A helical minibinder against a Bifidobacterium DUF5648 protein

We begin with a 90-residue minibinder that rests two of its helices against the loop-rich face of its target, a DUF5648 domain-containing protein from Bifidobacterium. All the structures and effects here come from comparing computed models, with nothing measured.

The target sequence: MSLTDANGDCQGWTPVTVTAADTAVMFRLYNRFTGEHFYTSSLVERDSLVKVGWRSEGTGWVAPVSGAPVYRLYNPYAPGGDHHYTMSVRERDALVKAGWRAEGVGWYSGGSVRVLREYNPYARTGTHNYTTDPKEDTALVKAGWRAEGTGWYAVKAK

The starting binder: DDDDDDDDDDDERRRLMKIAYKVQKEVYKVRRKTGGDDDDAIAALLMKLIRKYKNNKDIVQFIMQIAYNYNKKSNDSFMAELQAFADSLQ

The binder's first helix runs past target Tyr77 and Pro79. Its third helix pairs Asp58 with target Arg32, sets Phe62 and Gln65 against target Phe33, and continues toward target Tyr74. We compare each candidate with its parent, the best design so far, and mutations always refer to the binder.

Our first candidate carries Q65M and F85Y, and with these in place the target is predicted to be engaged far better. Binder Gln65 hydrogen-bonds to target Asn31 and the Val52 backbone. Methionine gives up those bonds and nestles among target Asn31, Phe33, Val52, Gly53 and Trp54, a largely nonpolar patch that plausibly suits it. Position 85, on the fourth helix, has no lasting contact either way, though we cannot separate the two effects. Both mutations carry forward.

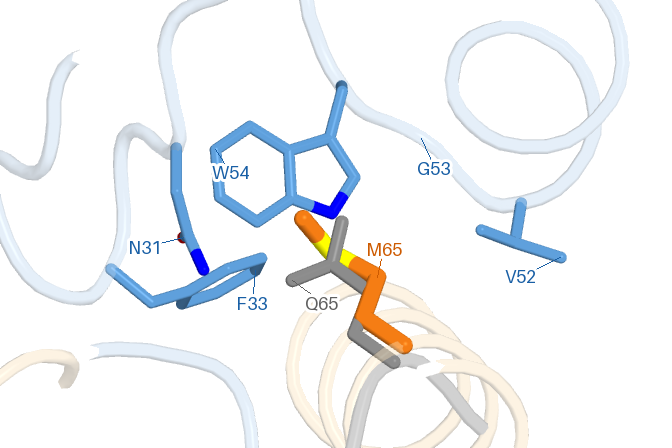
Q65M beside target Asn31, Phe33, Val52 and Trp54, with the old side chain gray, the new one orange and target residues blue. In every panel, a dashed line is a polar contact in that particular model; the text follows the consensus of the predictions, so the two can differ.

Scoring L16K with Q61E suggests poorer binding. On the first helix, lysine loses the contact Leu16 makes with target Phe33. On the third, glutamate turns a hydrogen bond with target Arg32 into a salt bridge, which may not repay the lost packing.

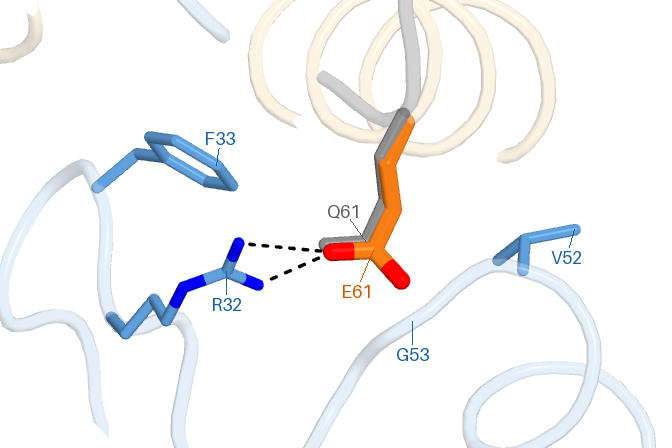
Q61E near target Arg32 and Gly53.

Adding I66L and Y70H to the third helix should make binding weaker. Binder Ile66 touches target Pro79 and Gly80, whereas leucine keeps only Gly80. Binder His70 retains a backbone hydrogen bond to target Arg101 and picks up target Pro76. First-helix contacts shift too, so the cause is hard to place.

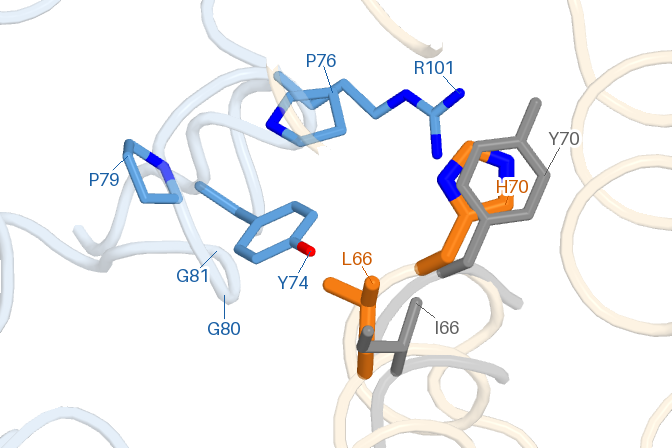
I66L and Y70H with target Pro76, Pro79, Gly80 and Arg101.

Following F62V and M65W, the binder is expected to bind far more weakly, and no reliable bound arrangement emerges. Valine may be too small to replace Phe62 against target Phe33 and Thr34, or tryptophan too bulky for methionine's place.

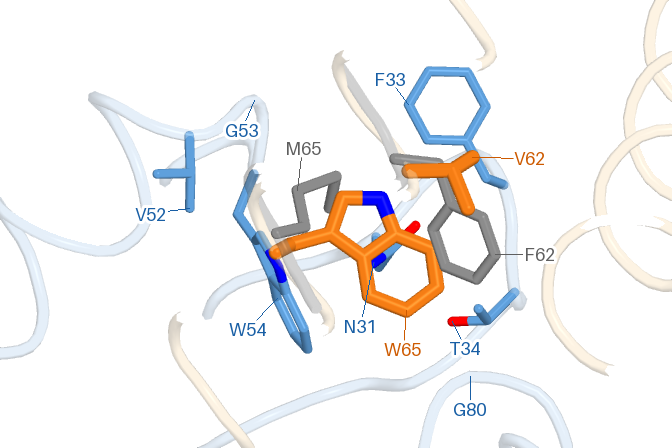
F62V and M65W with target Phe33, Thr34, Val52 and Trp54.

With F62Y and M64F in place, the modelled engagement is worse than the parent's. Binder Tyr62 still lies against target Phe33 and Thr34, and its helix neighbour at 64 still only grazes target Val52. The losses appear elsewhere, including the contacts of binder Gln24 and Val27 with target Pro79, perhaps because added bulk shifts the fit.

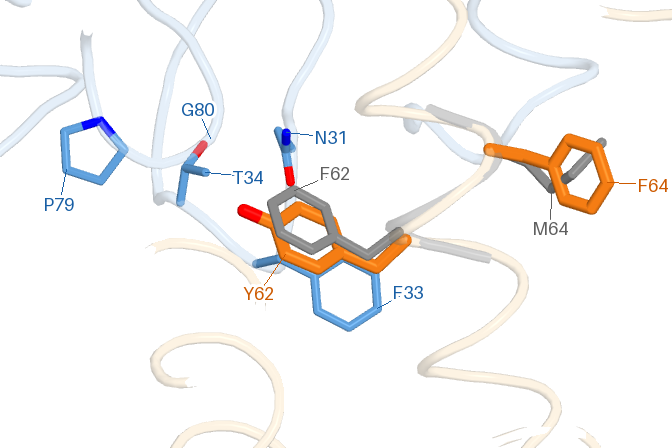
F62Y and M64F with target Phe33, Thr34 and Pro79.

Scoring N69M alone suggests essentially unchanged binding. Late in the third helix, Asn69 touches target Tyr74. Methionine makes a backbone hydrogen bond there and reaches target Phe38, Leu49, Trp54 and His83. But other binder contacts with target Tyr77 and Pro79 drop away, possibly cancelling the gain, and we keep the parent.

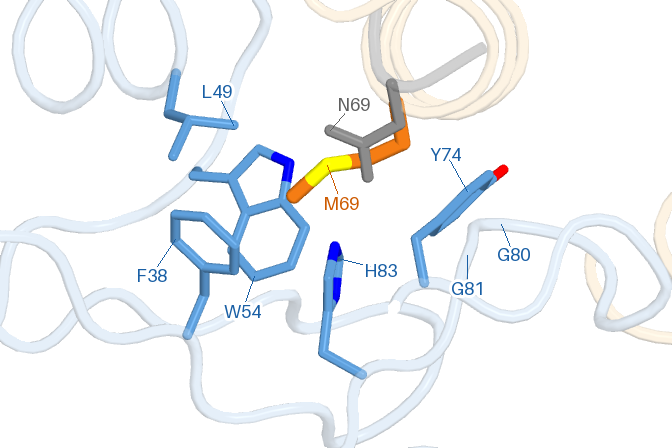
N69M among target Phe38, Leu49, Trp54, Tyr74 and His83.

Adding M65H and Y68Q should make binding much weaker. In the parent, Tyr68 covers target Ser48, Leu49 and Val52, one helical turn from Met65. The new complex is too uncertain to read, but both replacements bring more polar groups to a mostly greasy surface.

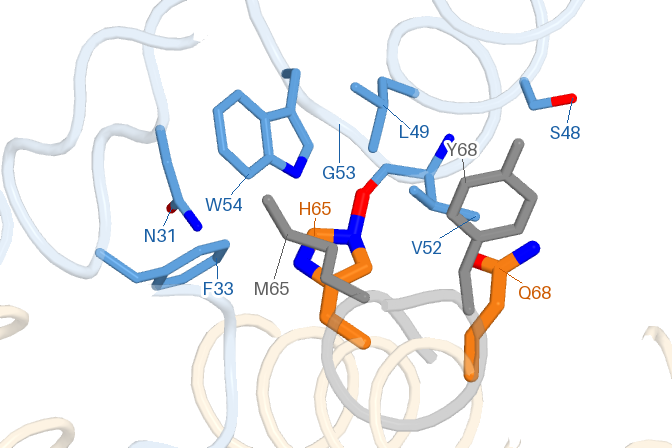
M65H and Y68Q with target Phe33, Ser48, Leu49 and Val52.

Following R32N and Q61R, predicted binding falls sharply. The binder's own Arg32, on the first helix, gives up only a glancing contact with target Tyr77. Position 61 loses its hydrogen bond to the target's Arg32 and now brings a positive charge near it, a likely mismatch.

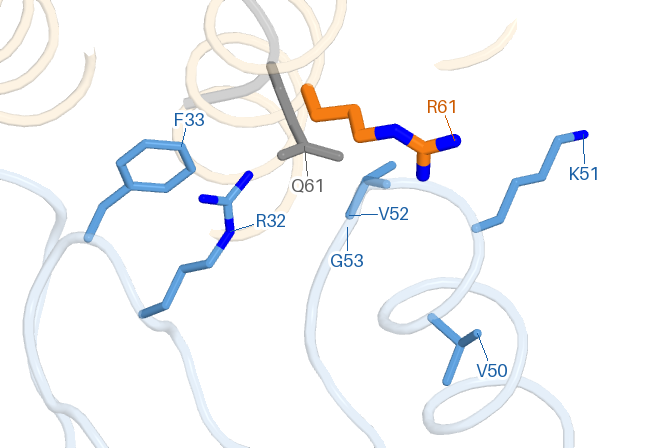
Q61R near target Arg32 and Gly53.

With M65N alone in place, the target is predicted to be engaged far worse, with no dependable placement of the binder. This isolates position 65. Short, polar asparagine presumably cannot fill the space methionine occupies among target Phe33, Val52 and Trp54.

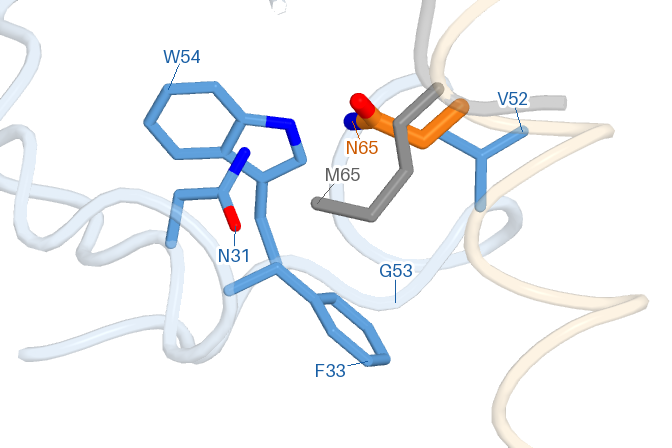
M65N beside target Phe33, Val52 and Trp54.

Scoring D58I with M64I suggests much poorer binding, and leaves no trustworthy contacts to inspect. Isoleucine cannot reproduce the salt bridge from binder Asp58 to target Arg32. That seems the likelier cost, since binder Met64 hardly reaches the target.

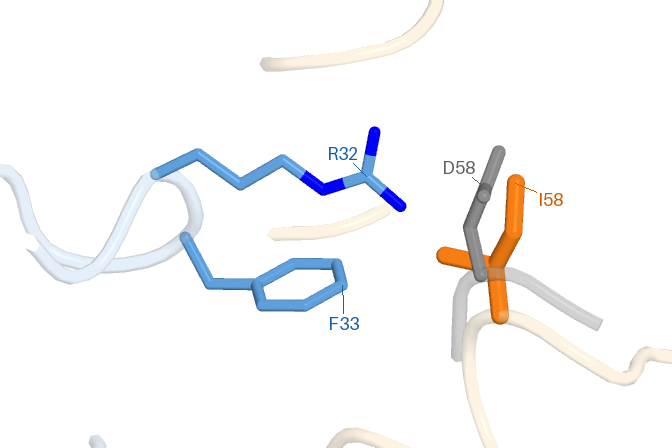
D58I beside target Arg32 and Phe33.

Adding F62V and M64L should weaken binding greatly, and again the docking is uncertain. Both candidates containing Val62 fare badly, which hints that target Phe33 and Thr34 want a broad ring against them, although F62V is never tested alone.

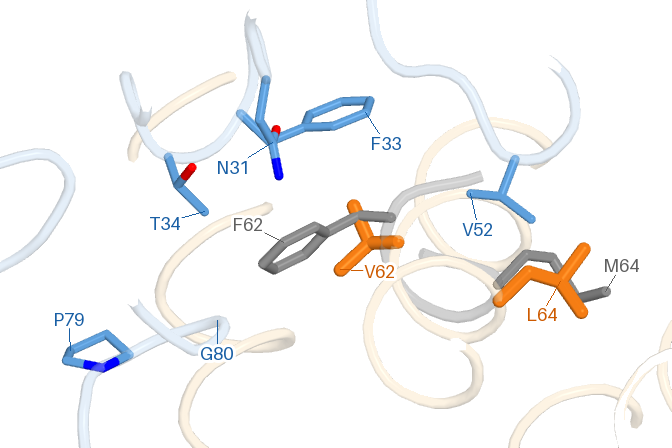
F62V and M64L with target Phe33, Thr34 and Val52.

Following R31L and G36P, the binder is expected to bind more strongly. On the first helix, Arg31 touches target Tyr77 but sits near the like charge of target Arg101. Leucine removes that charge and meets both Tyr77 and Pro79. In the adjoining binder loop, proline rests on target Pro76 and Tyr77, where glycine has no steady contact, and binder Asp37 gains a salt bridge to target Arg101. Packing and charge may both contribute, and this becomes the parent.

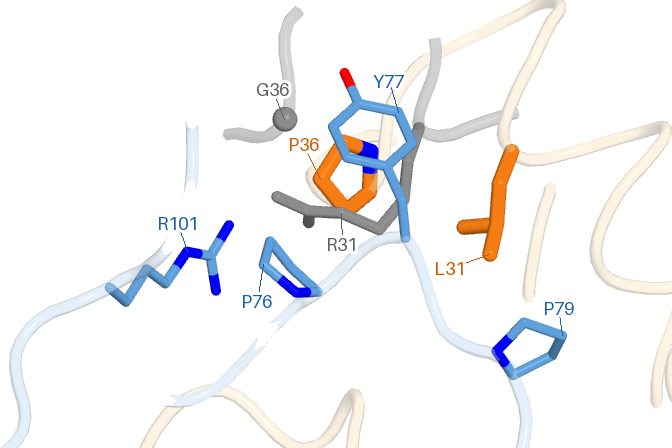
R31L and G36P with target Pro76, Tyr77, Pro79 and Arg101.

With D58A in place, modelled engagement is far worse than with this new parent. Alanine still touches target Phe33, but loses both the packing and the salt bridge with target Arg32. As a lone mutation, it is our clearest evidence that this charge pair matters.

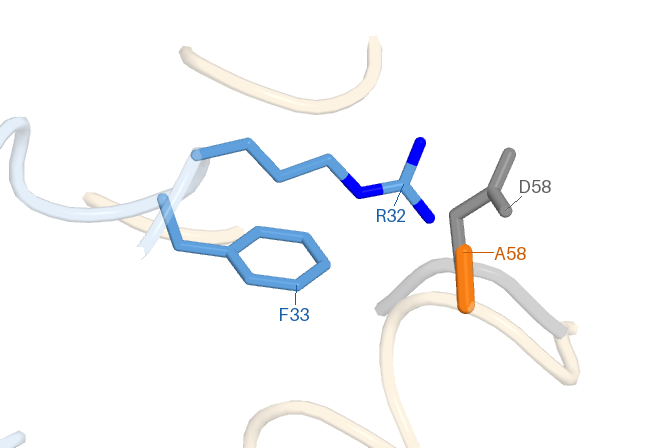
D58A beside target Arg32 and Phe33.

Scoring N69M on the current parent suggests better binding. Asparagine's hydrogen bond to the backbone of target Gly80 goes, but methionine settles against target Trp54, Tyr74, Gly80 and His83, with a backbone hydrogen bond to Tyr74. This time binder Ile66 gains contact with target Pro79 instead of losing it. So a mutation's value can depend on its surroundings, perhaps here because binder Leu31 and Pro36 steady the fit. We carry Met69 forward.

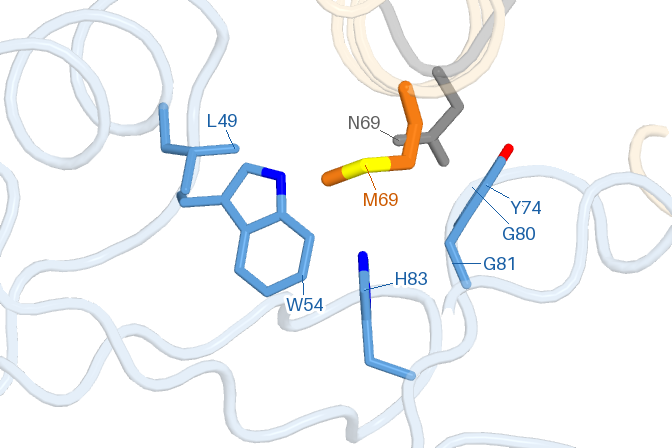
N69M among target Trp54, Tyr74, Gly80 and His83.

Adding I66K should make binding far weaker. Lysine finds a hydrogen bond to the backbone of target Ala78, but abandons isoleucine's packing against target Pro79 and Gly80, and binder Gln24 and Val27 lose contacts with Pro79 too. One polar bond is apparently a poor trade for that snug fit.

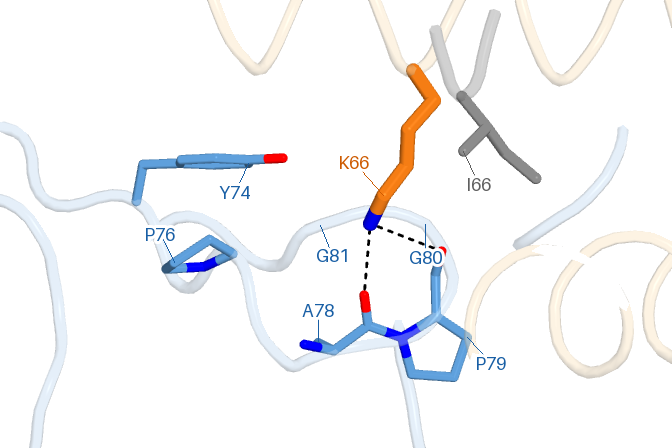
I66K near target Ala78, Pro79 and Gly80.

Following Y21L and D58W, the binder is predicted to bind more weakly. On the first helix, Tyr21 leans on target Arg124, which leucine scarcely reaches. Binder Trp58 lies against target Arg32, but has no charge with which to keep the salt bridge.

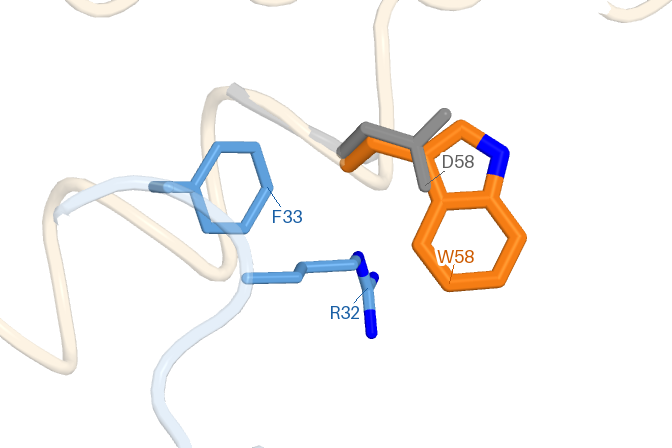
D58W beside target Arg32 and Phe33.

With P36E and D58M in place, computed engagement is far worse. Binder Glu36 lets go of target Tyr77 and pairs with target Arg101, but binder Asp37 loses its own bridge to that arginine. Binder Met58 touches target Arg32 and Phe33 without pairing charges, so overall we are a salt bridge short.

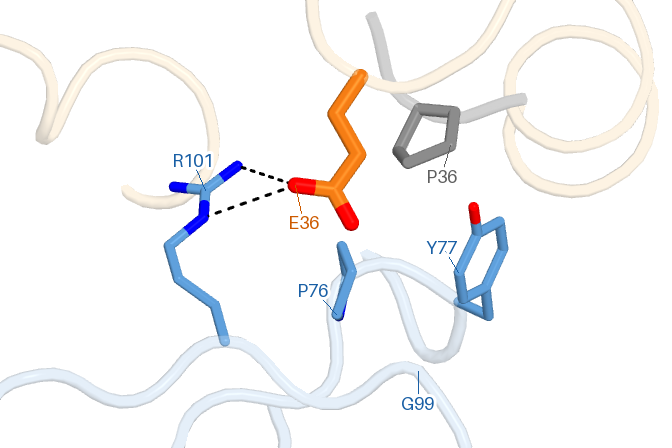
P36E near target Pro76, Tyr77 and Arg101.

Scoring Y21R with M65I suggests about the same binding, so the parent stays. Binder Arg21 brings a like charge near target Arg124, while binder Ile65 loses target Asn31 but keeps Phe33, Val52, Gly53 and Trp54. Another medium-sized nonpolar side chain therefore seems acceptable at 65, though the contacts do not explain why the added charge is tolerated.

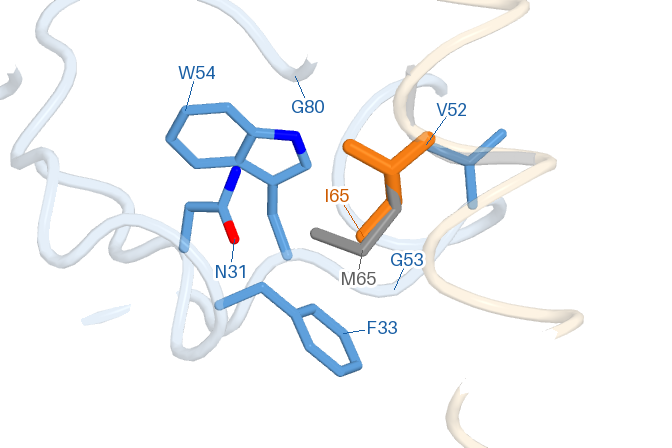
M65I beside target Phe33, Val52, Gly53 and Trp54.

The best design overall carries R31L, G36P, Q65M, N69M and F85Y, and its predicted binding is far better than the starting design's.

Its sequence: DDDDDDDDDDDERRRLMKIAYKVQKEVYKVLRKTGPDDDDAIAALLMKLIRKYKNNKDIVQFIMMIAYMYNKKSNDSFMAELQAYADSLQ

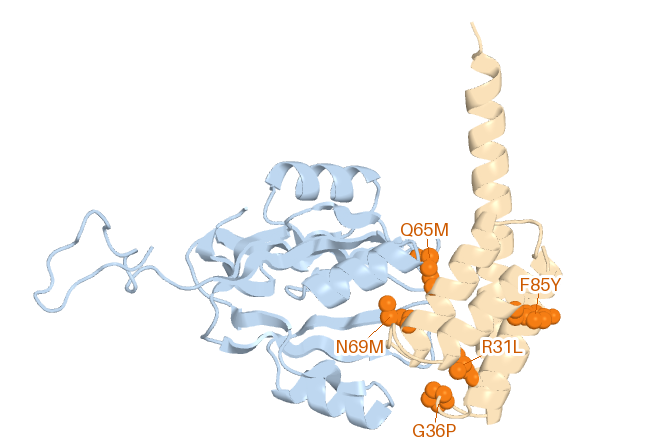
The whole final complex, with the target pale blue, the binder pale orange and side chains that differ from the start as orange spheres.

So what does this target want? The predictions favor a nonpolar stripe along the binder's third helix: phenylalanine at 62 against target Phe33, methionine or perhaps isoleucine at 65 by target Val52 and Trp54, and isoleucine at 66 on target Pro79 and Gly80. They favor aspartate at binder position 58, with glutamine at 61, facing target Arg32. They also favor binder Leu31 and Pro36 together against target Tyr77, with binder Asp37 meeting target Arg101, and in that setting methionine at 69 reaching target Tyr74 and His83.

They argue most directly against removing the charge at binder position 58, putting a short polar side chain at 65, or placing lysine at 66. From paired mutations, and so less certainly, they also discourage shrinking 62, putting a bulky ring at 65, or bringing a positive charge to 61.